Tuning a nanobody against the tellurite resistance protein TerB

A methionine on one of the helices of TerB, a tellurite resistance protein from Alphaproteobacteria, is the landmark of this site, with small nonpolar residues, leucines and charged side chains around it. The binder is a nanobody, numbered sequentially along its chain. Nothing here comes from a binding measurement; every structure and effect is a prediction.

Target sequence: MHPHHLALIYTMVLMSAADSEMSDAELATLGKIVRTWPVFRDFDREHLTEAAQDCAGLLQAEEGLETTVQRIDQDLPERLHETAYALACEIAAADGSAGLEEMRLLEILRDRLRIPRLSAAAIEHATRVRHLTA

Starting nanobody: QVQLVESGGGLVQAGGSLRLSCAASGFTIDDSLSAWYRQAPGKEREWVAAISSELFGIKYADSVKGRFTISRDNAKNTVYLQMNSLKPEDTAVYYCYVYKGSDYWGQGTQVTVSA

In silico complex, binder last:
């Protein structure tokens, strides 16, 4: 498994598990992203469950958030930082009721992955409009 | 030095209004996640309202929805909470919170709503 795939999965699972167990909507969104986004084209989906369990384990330790974000930054090439942010936004938007903890996690990811403000705003805007309903 | 300073608290009768301000110094709030929390005596601190960037915008706790309005004035580097139709249950110390690379908390301002 490529390190960047693991880092991206950790990013999505981090957002999904931020405030409790993952919802069914979040799990479905995670699976859809892995099936459809070009960055996962060569990813072996059998590793998804293992990666999710590893991330959940890291998050439960003291300083688990810091450790997880540090691992994401280490394993993710800088040119994919905005892709990771886009994945985080997509997970946070999945059921339309992101909590304050998810909002805070997006701020942390933006800072730690050094996402430029204009890029972050553009990604967030695109995510919001993609999830609008009539 | 870096700090958040709340103002605008006080004593008000039920049904009244107050406007809280939270001025930041030592850093620029911009579109950073900003929120108001409150803590009543003997209770846990609870979230009241948040304003963030483009994706989520503004959110309110159910208990204040329709009565409170959070806003931000970047020219003044200040976050506001307009509180209307106040109830005795809104009595608490109100805290400003901003995330900008770190968690920043104000020292709080007392709001007391008499029956």
């Amino acid at each position: 498994m490529h390190p960047h795939h693991l880092a991206l999965i950790y990013t999505m699972v981090l957002m999904s598990a931020a405030d409790s167990e993952m919802s069914d909507a979040e799990l479905a969104t995670l699976g859809k992203i892995v099936r459809t986004w070009p960055v996962f084209r060569d990813f072996d989906r059998e590793h998804l469950t293992e990666a999710a369990q590893d991330c959940a384990g890291l998050l439960q330790a003291e300083e688990g958030l810091e450790t997880t974000v540090q691992r994401i930054d280490q394993d993710l090439p800088e040119r994919l930082h905005e892709t990771a942010y886009a994945l985080a936004c997509e997970i946070a938007a999945a059921d339309g009721s992101a909590g304050l903890e998810e909002m805070r996690l997006l701020e942390i990811l933006r800072d730690r992955l050094r996402i430029p403000r204009l890029s972050a705003a553009a990604i967030e805007h695109a995510t919001r409009v993609r999830h609008l309903t009539a | 030095q870096v700090q958040l300073v709340e103002s605008g608290g006080g004593l008000v009768q039920a049904g009244g209004s107050l406007r809280l301000s939270c001025a930041a110094s030592g850093f620029t709030i911009d579109d950073s996640l900003s929120a108001w929390y409150r803590q009543a005596p003997g209770k846990e601190r609870e979230w009241v309202a948040a304003i963030s960037s483009e994706l989520f915008g503004i959110k309110y706790a159910d208990s204040v929805k329709g009565r409170f309005t959070i806003s931000r004035d970047n020219a003044k580097n200040t976050v506001y909470l307009q509180m209307n139709s106040l109830k005795p249950e809104d009595t608490a110390v109100y805290y400003c919170y901003v995330y900008k690379g770190s968690d920043y908390w104000g020292q709080g301002t007392q709001v007391t709503v008499s029956a």

Each candidate is built on the best design so far, the incumbent, and compared with it.

The first candidate has alanine in place of Gly101, a CDR3 residue that just grazes the target's Asp111. Against the incumbent, it ties on predicted affinity. The added methyl group makes no better contact, and the starting design stays.

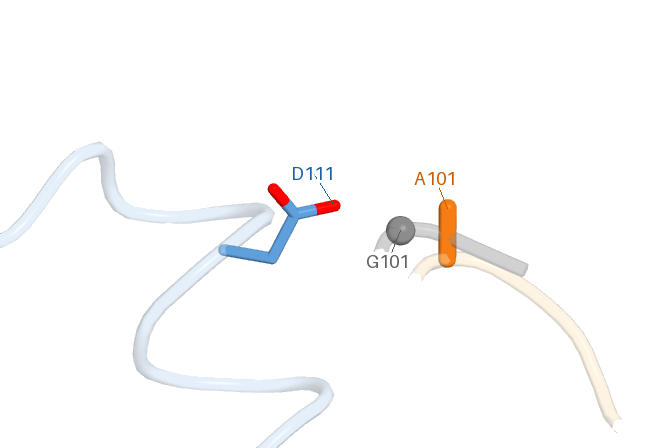
Alanine in place of Gly101 near the target's Asp111, with the old side chain gray, the new one orange and target residues blue. Each close-up shows one of several predicted models, with close polar atoms joined by dashes; a bond that most other predictions lack is treated as absent in the text.

Next is asparagine in place of Leu33. This CDR1 leucine rests against the target's Leu100, Met103, Arg104 and Glu107, and has a backbone hydrogen bond to Glu107. If asparagine is introduced, the predicted verdict is impaired binding. The complex cannot be modelled reliably, though a polar amide plausibly suits this greasy surface poorly.

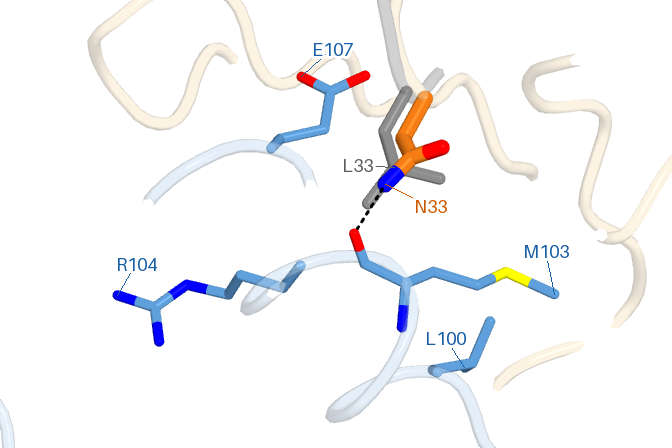
Asparagine in place of Leu33, with the target's Leu100, Met103, Arg104 and Glu107.

In CDR2, one candidate combines valine in place of Ser52, which brushes the target's Met103, with glutamate in place of Ser53, which hydrogen-bonds to the target's Glu124. The pair is predicted to leave the binder holding on far less tightly. There is no dependable structure to inspect. Repulsion between the glutamates is a reasonable suspect, but the valine could also contribute.

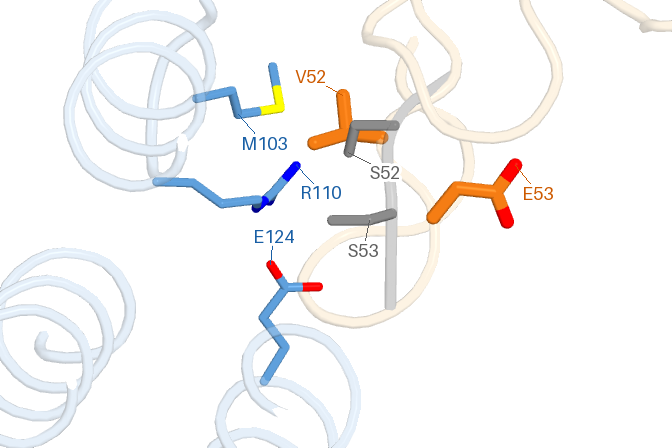
Valine in place of Ser52 and glutamate in place of Ser53, with the target's Met103, Arg110 and Glu124.

Now take histidine in place of Ser32 with leucine in place of Phe56. The CDR1 serine only skims the target's Glu107, while the CDR2 phenylalanine lies against the target's Ala92, Ala98, Met103 and Leu106. Together they make predicted binding stronger, and this becomes the incumbent. His32 both leans on Glu107 and hydrogen-bonds to it, and Leu56 keeps much the same patch, exchanging Ala98 for Glu102. The binder's Leu55 also gains a backbone hydrogen bond to the target's Glu124. This comparison alone cannot divide the credit.

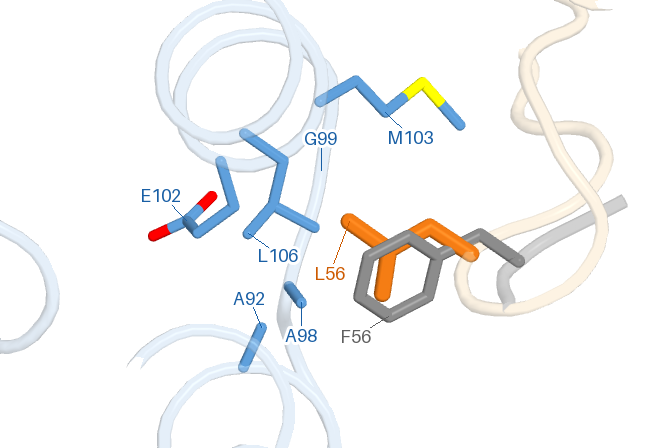
Leucine in place of Phe56, with the target's Ala92, Ala98, Glu102, Met103 and Leu106.

The next candidate puts alanine in place of Leu33 and phenylalanine in place of Tyr97. The leucine covers the target's Leu100, Met103 and Arg104, and the CDR3 tyrosine lightly touches Arg104. Against the incumbent, it loses on computed affinity. Ala33 meets Met103 and Glu107 but cannot reach Leu100 or Arg104, while Phe97 and nearby binder alanines settle against Leu100. Perhaps these scattered contacts are a poor replacement for one well-seated leucine, although the tyrosine's hydroxyl is gone too.

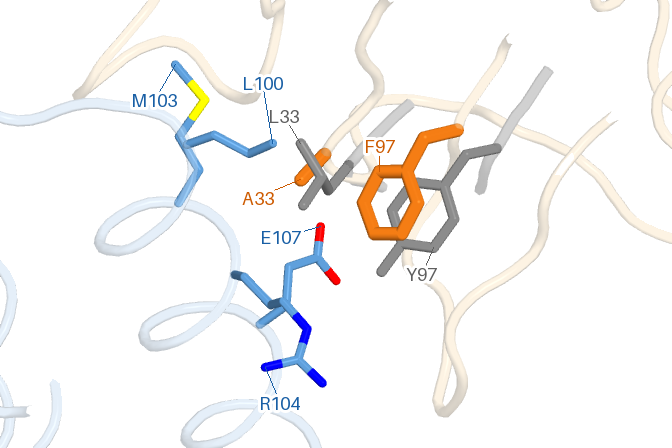
Alanine in place of Leu33 and phenylalanine in place of Tyr97, with the target's Leu100, Met103, Arg104 and Glu107.

Another pairs asparagine in place of Leu56 with phenylalanine in place of Tyr99. Leu56 sits among the target's Ala92, Glu102, Met103 and Leu106, and Tyr99 in CDR3 lies along the target's Glu107 and Ile108. With both introduced, the expected verdict is impairment. Phe99 keeps those neighbours and adds Arg104, but Asn56 retains only Met103. Lost nonpolar contact at position 56 looks the likelier cause.

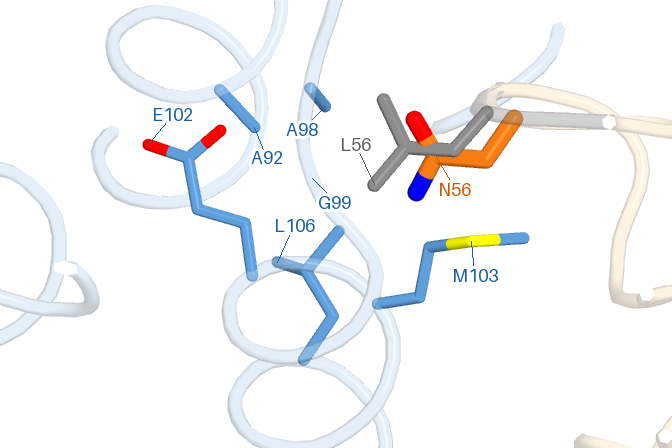
Asparagine in place of Leu56, with the target's Ala92, Glu102, Met103 and Leu106.

Then comes tyrosine in place of Leu56, in that same patch, with leucine in place of Lys100, a CDR3 residue in marginal contact with the target's Glu107. This candidate is modelled as binding far less tightly. Tyr56 adds the target's Ala98 and a hydrogen bond to Glu102, while the new leucine finds no lasting partner. The binder's Ser52, Glu54 and Leu55 all lose contacts, so the ring may displace its own loop. Removing a positive charge near Glu107 may cost something as well.

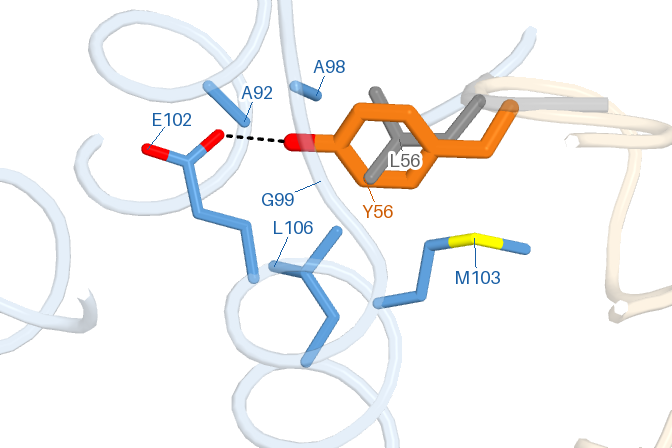
Tyrosine in place of Leu56, with the target's Ala92, Ala98, Glu102, Met103 and Leu106.

Phenylalanine in place of Leu56, by itself, restores the original residue to the patch around the target's Ala92 and Met103 while keeping His32. It makes predicted binding weaker. The ring reaches the target's Ala98 and gives up Glu102, and the binder's Glu54 shifts its packing from Arg128 toward Glu124. Leucine therefore earns its place, perhaps because a branched side chain fits here better than a flat ring.

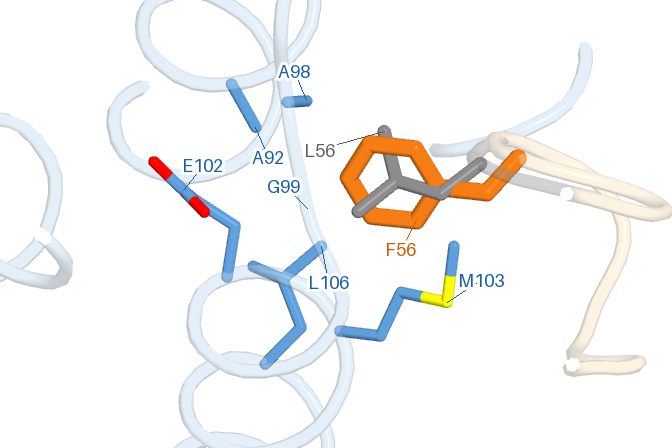
Phenylalanine in place of Leu56, with the target's Ala92, Ala98, Glu102, Met103 and Leu106.

The following candidate has tyrosine in place of Asp30 and phenylalanine in place of Asp103. The first aspartate, in CDR1, lies against the target's Arg117, and the second, in CDR3, forms a salt bridge with the target's Arg104. Against the incumbent, predicted affinity falls. Tyr30 hardly reaches Arg117, and Phe103 rests on Arg104 and Ile108 without any charge pairing. Although the binder's Tyr99 gains a hydrogen bond to the target's Asp111, taking acids away from arginines seems a poor trade.

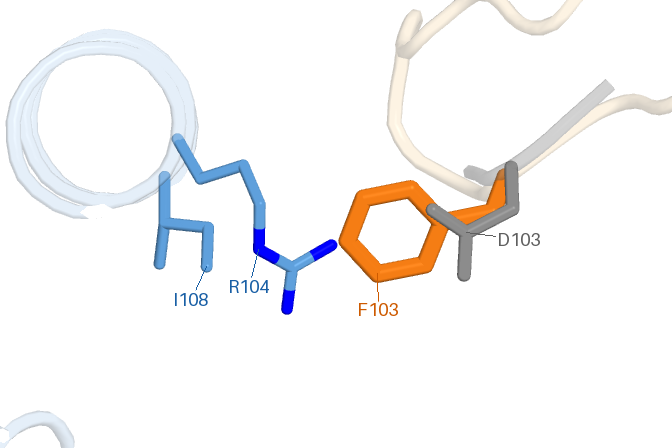
Phenylalanine in place of Asp103, with the target's Arg104 and Ile108.

Tyrosine in place of Asp30, beside the target's Arg117, is also tried with valine in place of Ser53, whose hydroxyl bonds to the target's Arg110 and Glu124. If both go in, the computed verdict is impaired binding. Tyr30 again makes only a glancing contact. Val53 touches Glu124 but has no hydroxyl to offer, and the neighbouring Glu54 loses its hold on the target's His125. Disruption of this polar network is a plausible cause, though neither substitution is tested alone.

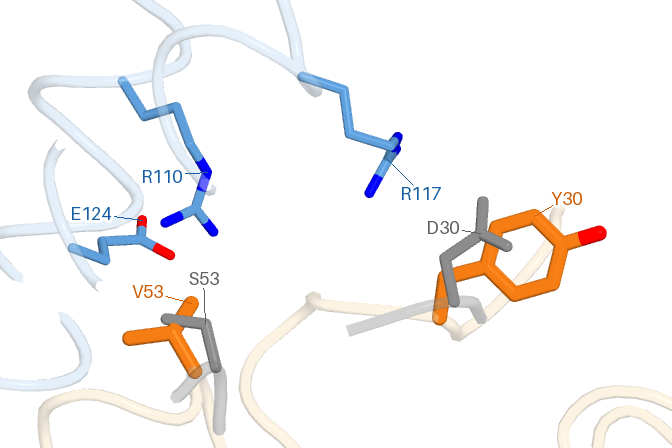
Valine in place of Ser53 and tyrosine in place of Asp30, with the target's Arg110, Arg117 and Glu124.

Consider tryptophan in place of Tyr97, which sits at the very edge of the target's Arg104. The prediction is that it leaves the binder less tightly bound. The larger ring makes no consistent contact with the target. So little was touching beforehand that the contacts do not really explain the loss.

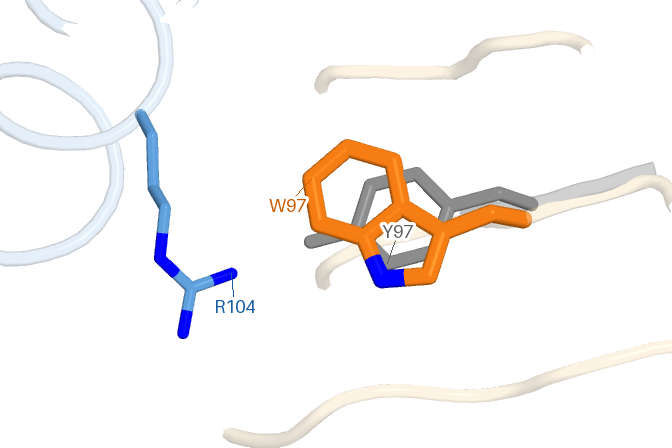
Tryptophan in place of Tyr97, near the target's Arg104.

Next is proline in place of Ile58, a CDR2 residue that only brushes the target's Met103. It makes modelled binding stronger and is carried forward in the new incumbent. Pro58 has no persistent target contact itself, but its neighbours move. Leu56 exchanges the target's Glu102 for Ala98, Lys59 comes against the target's Gly99, and Leu55 gives up Arg128 and its backbone bond to Glu124. Proline restricts the backbone, so it may hold the loop in a favorable shape, but the contacts alone do not settle this.

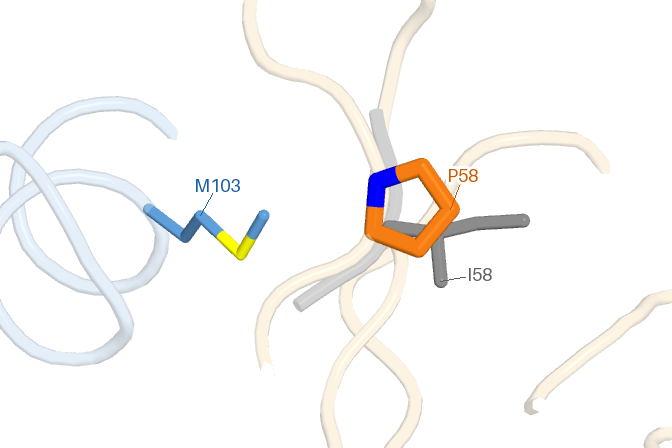
Proline in place of Ile58, near the target's Met103.

On this background comes tyrosine in place of Glu54. The CDR2 glutamate hydrogen-bonds to the target's His125 and forms a salt bridge with its Arg128. Against the incumbent, the tyrosine variant loses on predicted affinity. The ring merely skims Glu124 and Arg128, which suggests that this spot needs the carboxylate's charge and hydrogen bonding.

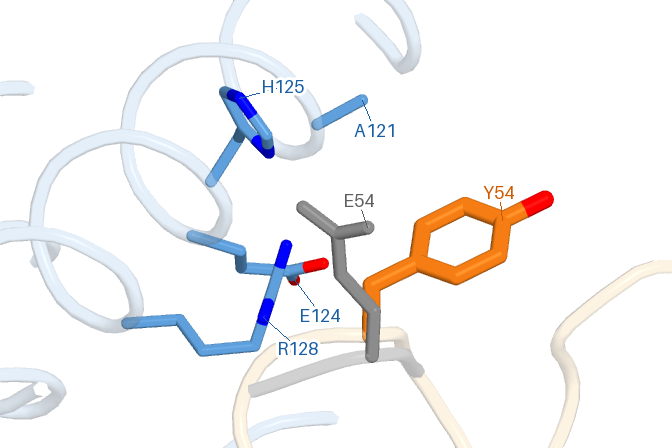
Tyrosine in place of Glu54, with the target's Glu124, His125 and Arg128.

Another candidate restores two starting residues, with serine in place of His32 and phenylalanine in place of Leu56. The histidine lies against and bonds to the target's Glu107, and the leucine touches the target's Ala92, Ala98 and Met103. With both introduced, the predicted verdict is a large impairment. Ser32 still hydrogen-bonds to Glu107 but no longer packs against it. Phe56 adds the target's Leu106, while the binder's Lys59 slips off Gly99.

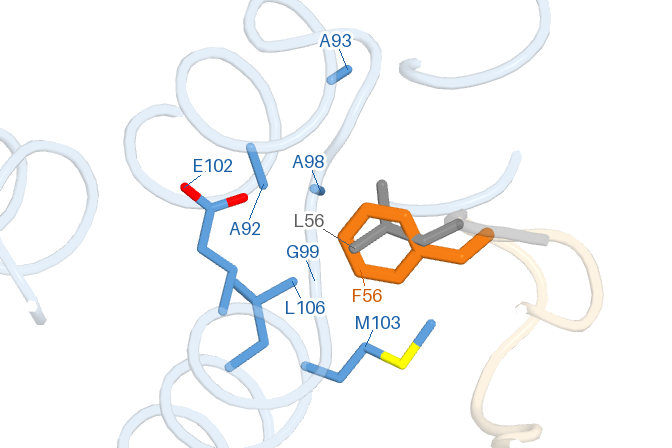
Phenylalanine in place of Leu56, with the target's Ala92, Ala98, Met103 and Leu106.

Phenylalanine in place of Leu56 is then tried alone, at the same spot beside the target's Ala92, Ala98 and Met103. The binder is expected to bind less tightly, though the drop is smaller than with both reversions. The ring again reaches Leu106, but Lys59 leaves the target's Gly99 and Asp30 loses a salt bridge to the target's Arg117. The smaller loss implies that His32 contributes in its own right, probably by adding packing to a hydrogen bond.

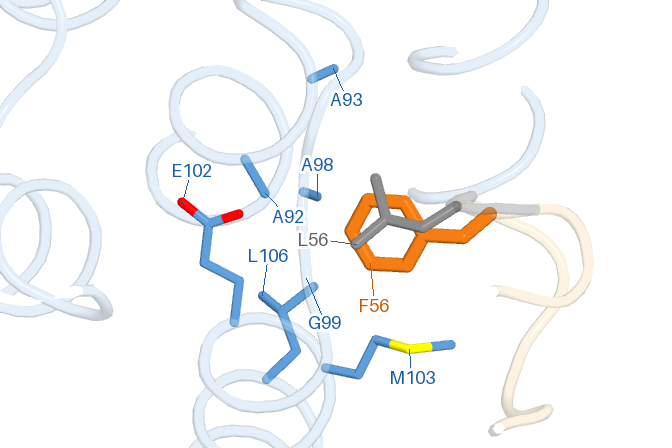
Phenylalanine in place of Leu56, among the target's Ala92, Ala93, Ala98, Gly99, Met103 and Leu106.

Now take proline in place of Leu56, on that patch, with aspartate in place of Lys59. This CDR2 lysine hydrogen-bonds to the backbone of the target's Ala98 and lies along its Gly99 and Met103. The pair makes predicted binding much weaker. Pro56 keeps only Met103, and Asp59 scarcely reaches Gly99 or Met103. An aspartate is short and cannot donate the lysine's hydrogen bond, so both substitutions plausibly loosen the grip here.

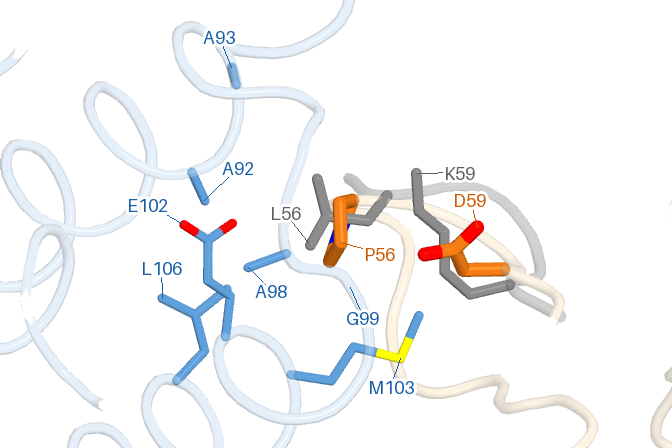
Proline in place of Leu56 and aspartate in place of Lys59, with the target's Ala92, Ala98, Gly99 and Met103.

Then there is tyrosine in place of Gly101, the CDR3 residue grazing the target's Asp111. Against the incumbent, it ties on predicted affinity and is not kept. The ring does rest against Asp111, but the binder's Lys59 loses contact with the target's Gly99. Since alanine also changed little, this position seems peripheral.

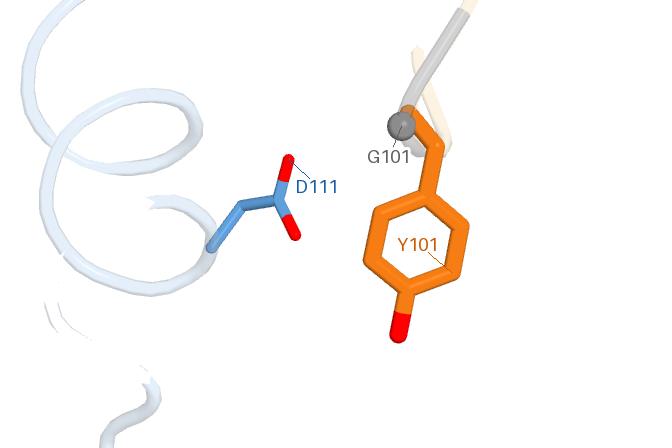
Tyrosine in place of Gly101, beside the target's Asp111.

The best design overall carries histidine in place of Ser32, leucine in place of Phe56 and proline in place of Ile58. It is predicted to bind far better than the starting nanobody, with moderate confidence in the modelled interface.

Final nanobody: QVQLVESGGGLVQAGGSLRLSCAASGFTIDDHLSAWYRQAPGKEREWVAAISSELLGPKYADSVKGRFTISRDNAKNTVYLQMNSLKPEDTAVYYCYVYKGSDYWGQGTQVTVSA

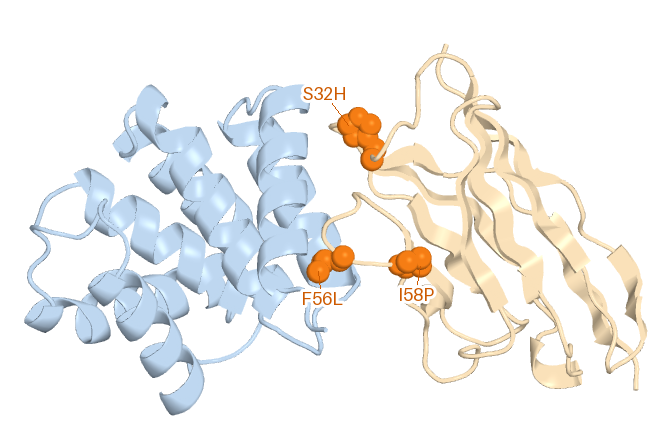
The whole final complex, with the target pale blue, the binder pale orange and the side chains that differ from the start as orange spheres.

For this target, the predictions favor a nonpolar centre around its Met103. Binder Leu33 covers the side toward the target's Leu100, and Leu56 the side toward Ala92 and Ala98, with Trp47 and Leu55 extending the contact. Leucine beats phenylalanine at 56, and every candidate with a polar, smaller or aromatic replacement for Leu33 or Leu56 does worse, though often with a second substitution involved. Proline is favored at 58, apparently for loop shape.

Around that centre, the predictions favor matched polar partners: binder His32 against the target's Glu107, and binder Glu54 against His125 and Arg128. On less direct evidence, keep the binder's Ser53 hydroxyl, Lys59 for the target's Ala98 backbone, and Asp30 and Asp103 for the target's Arg117 and Arg104. Position 101 tolerates alanine or tyrosine without gain, and tyrosine beats tryptophan at 97. Avoid trading salt bridges for aromatic bulk, and do not assume that a side chain touching more of the target will improve predicted binding.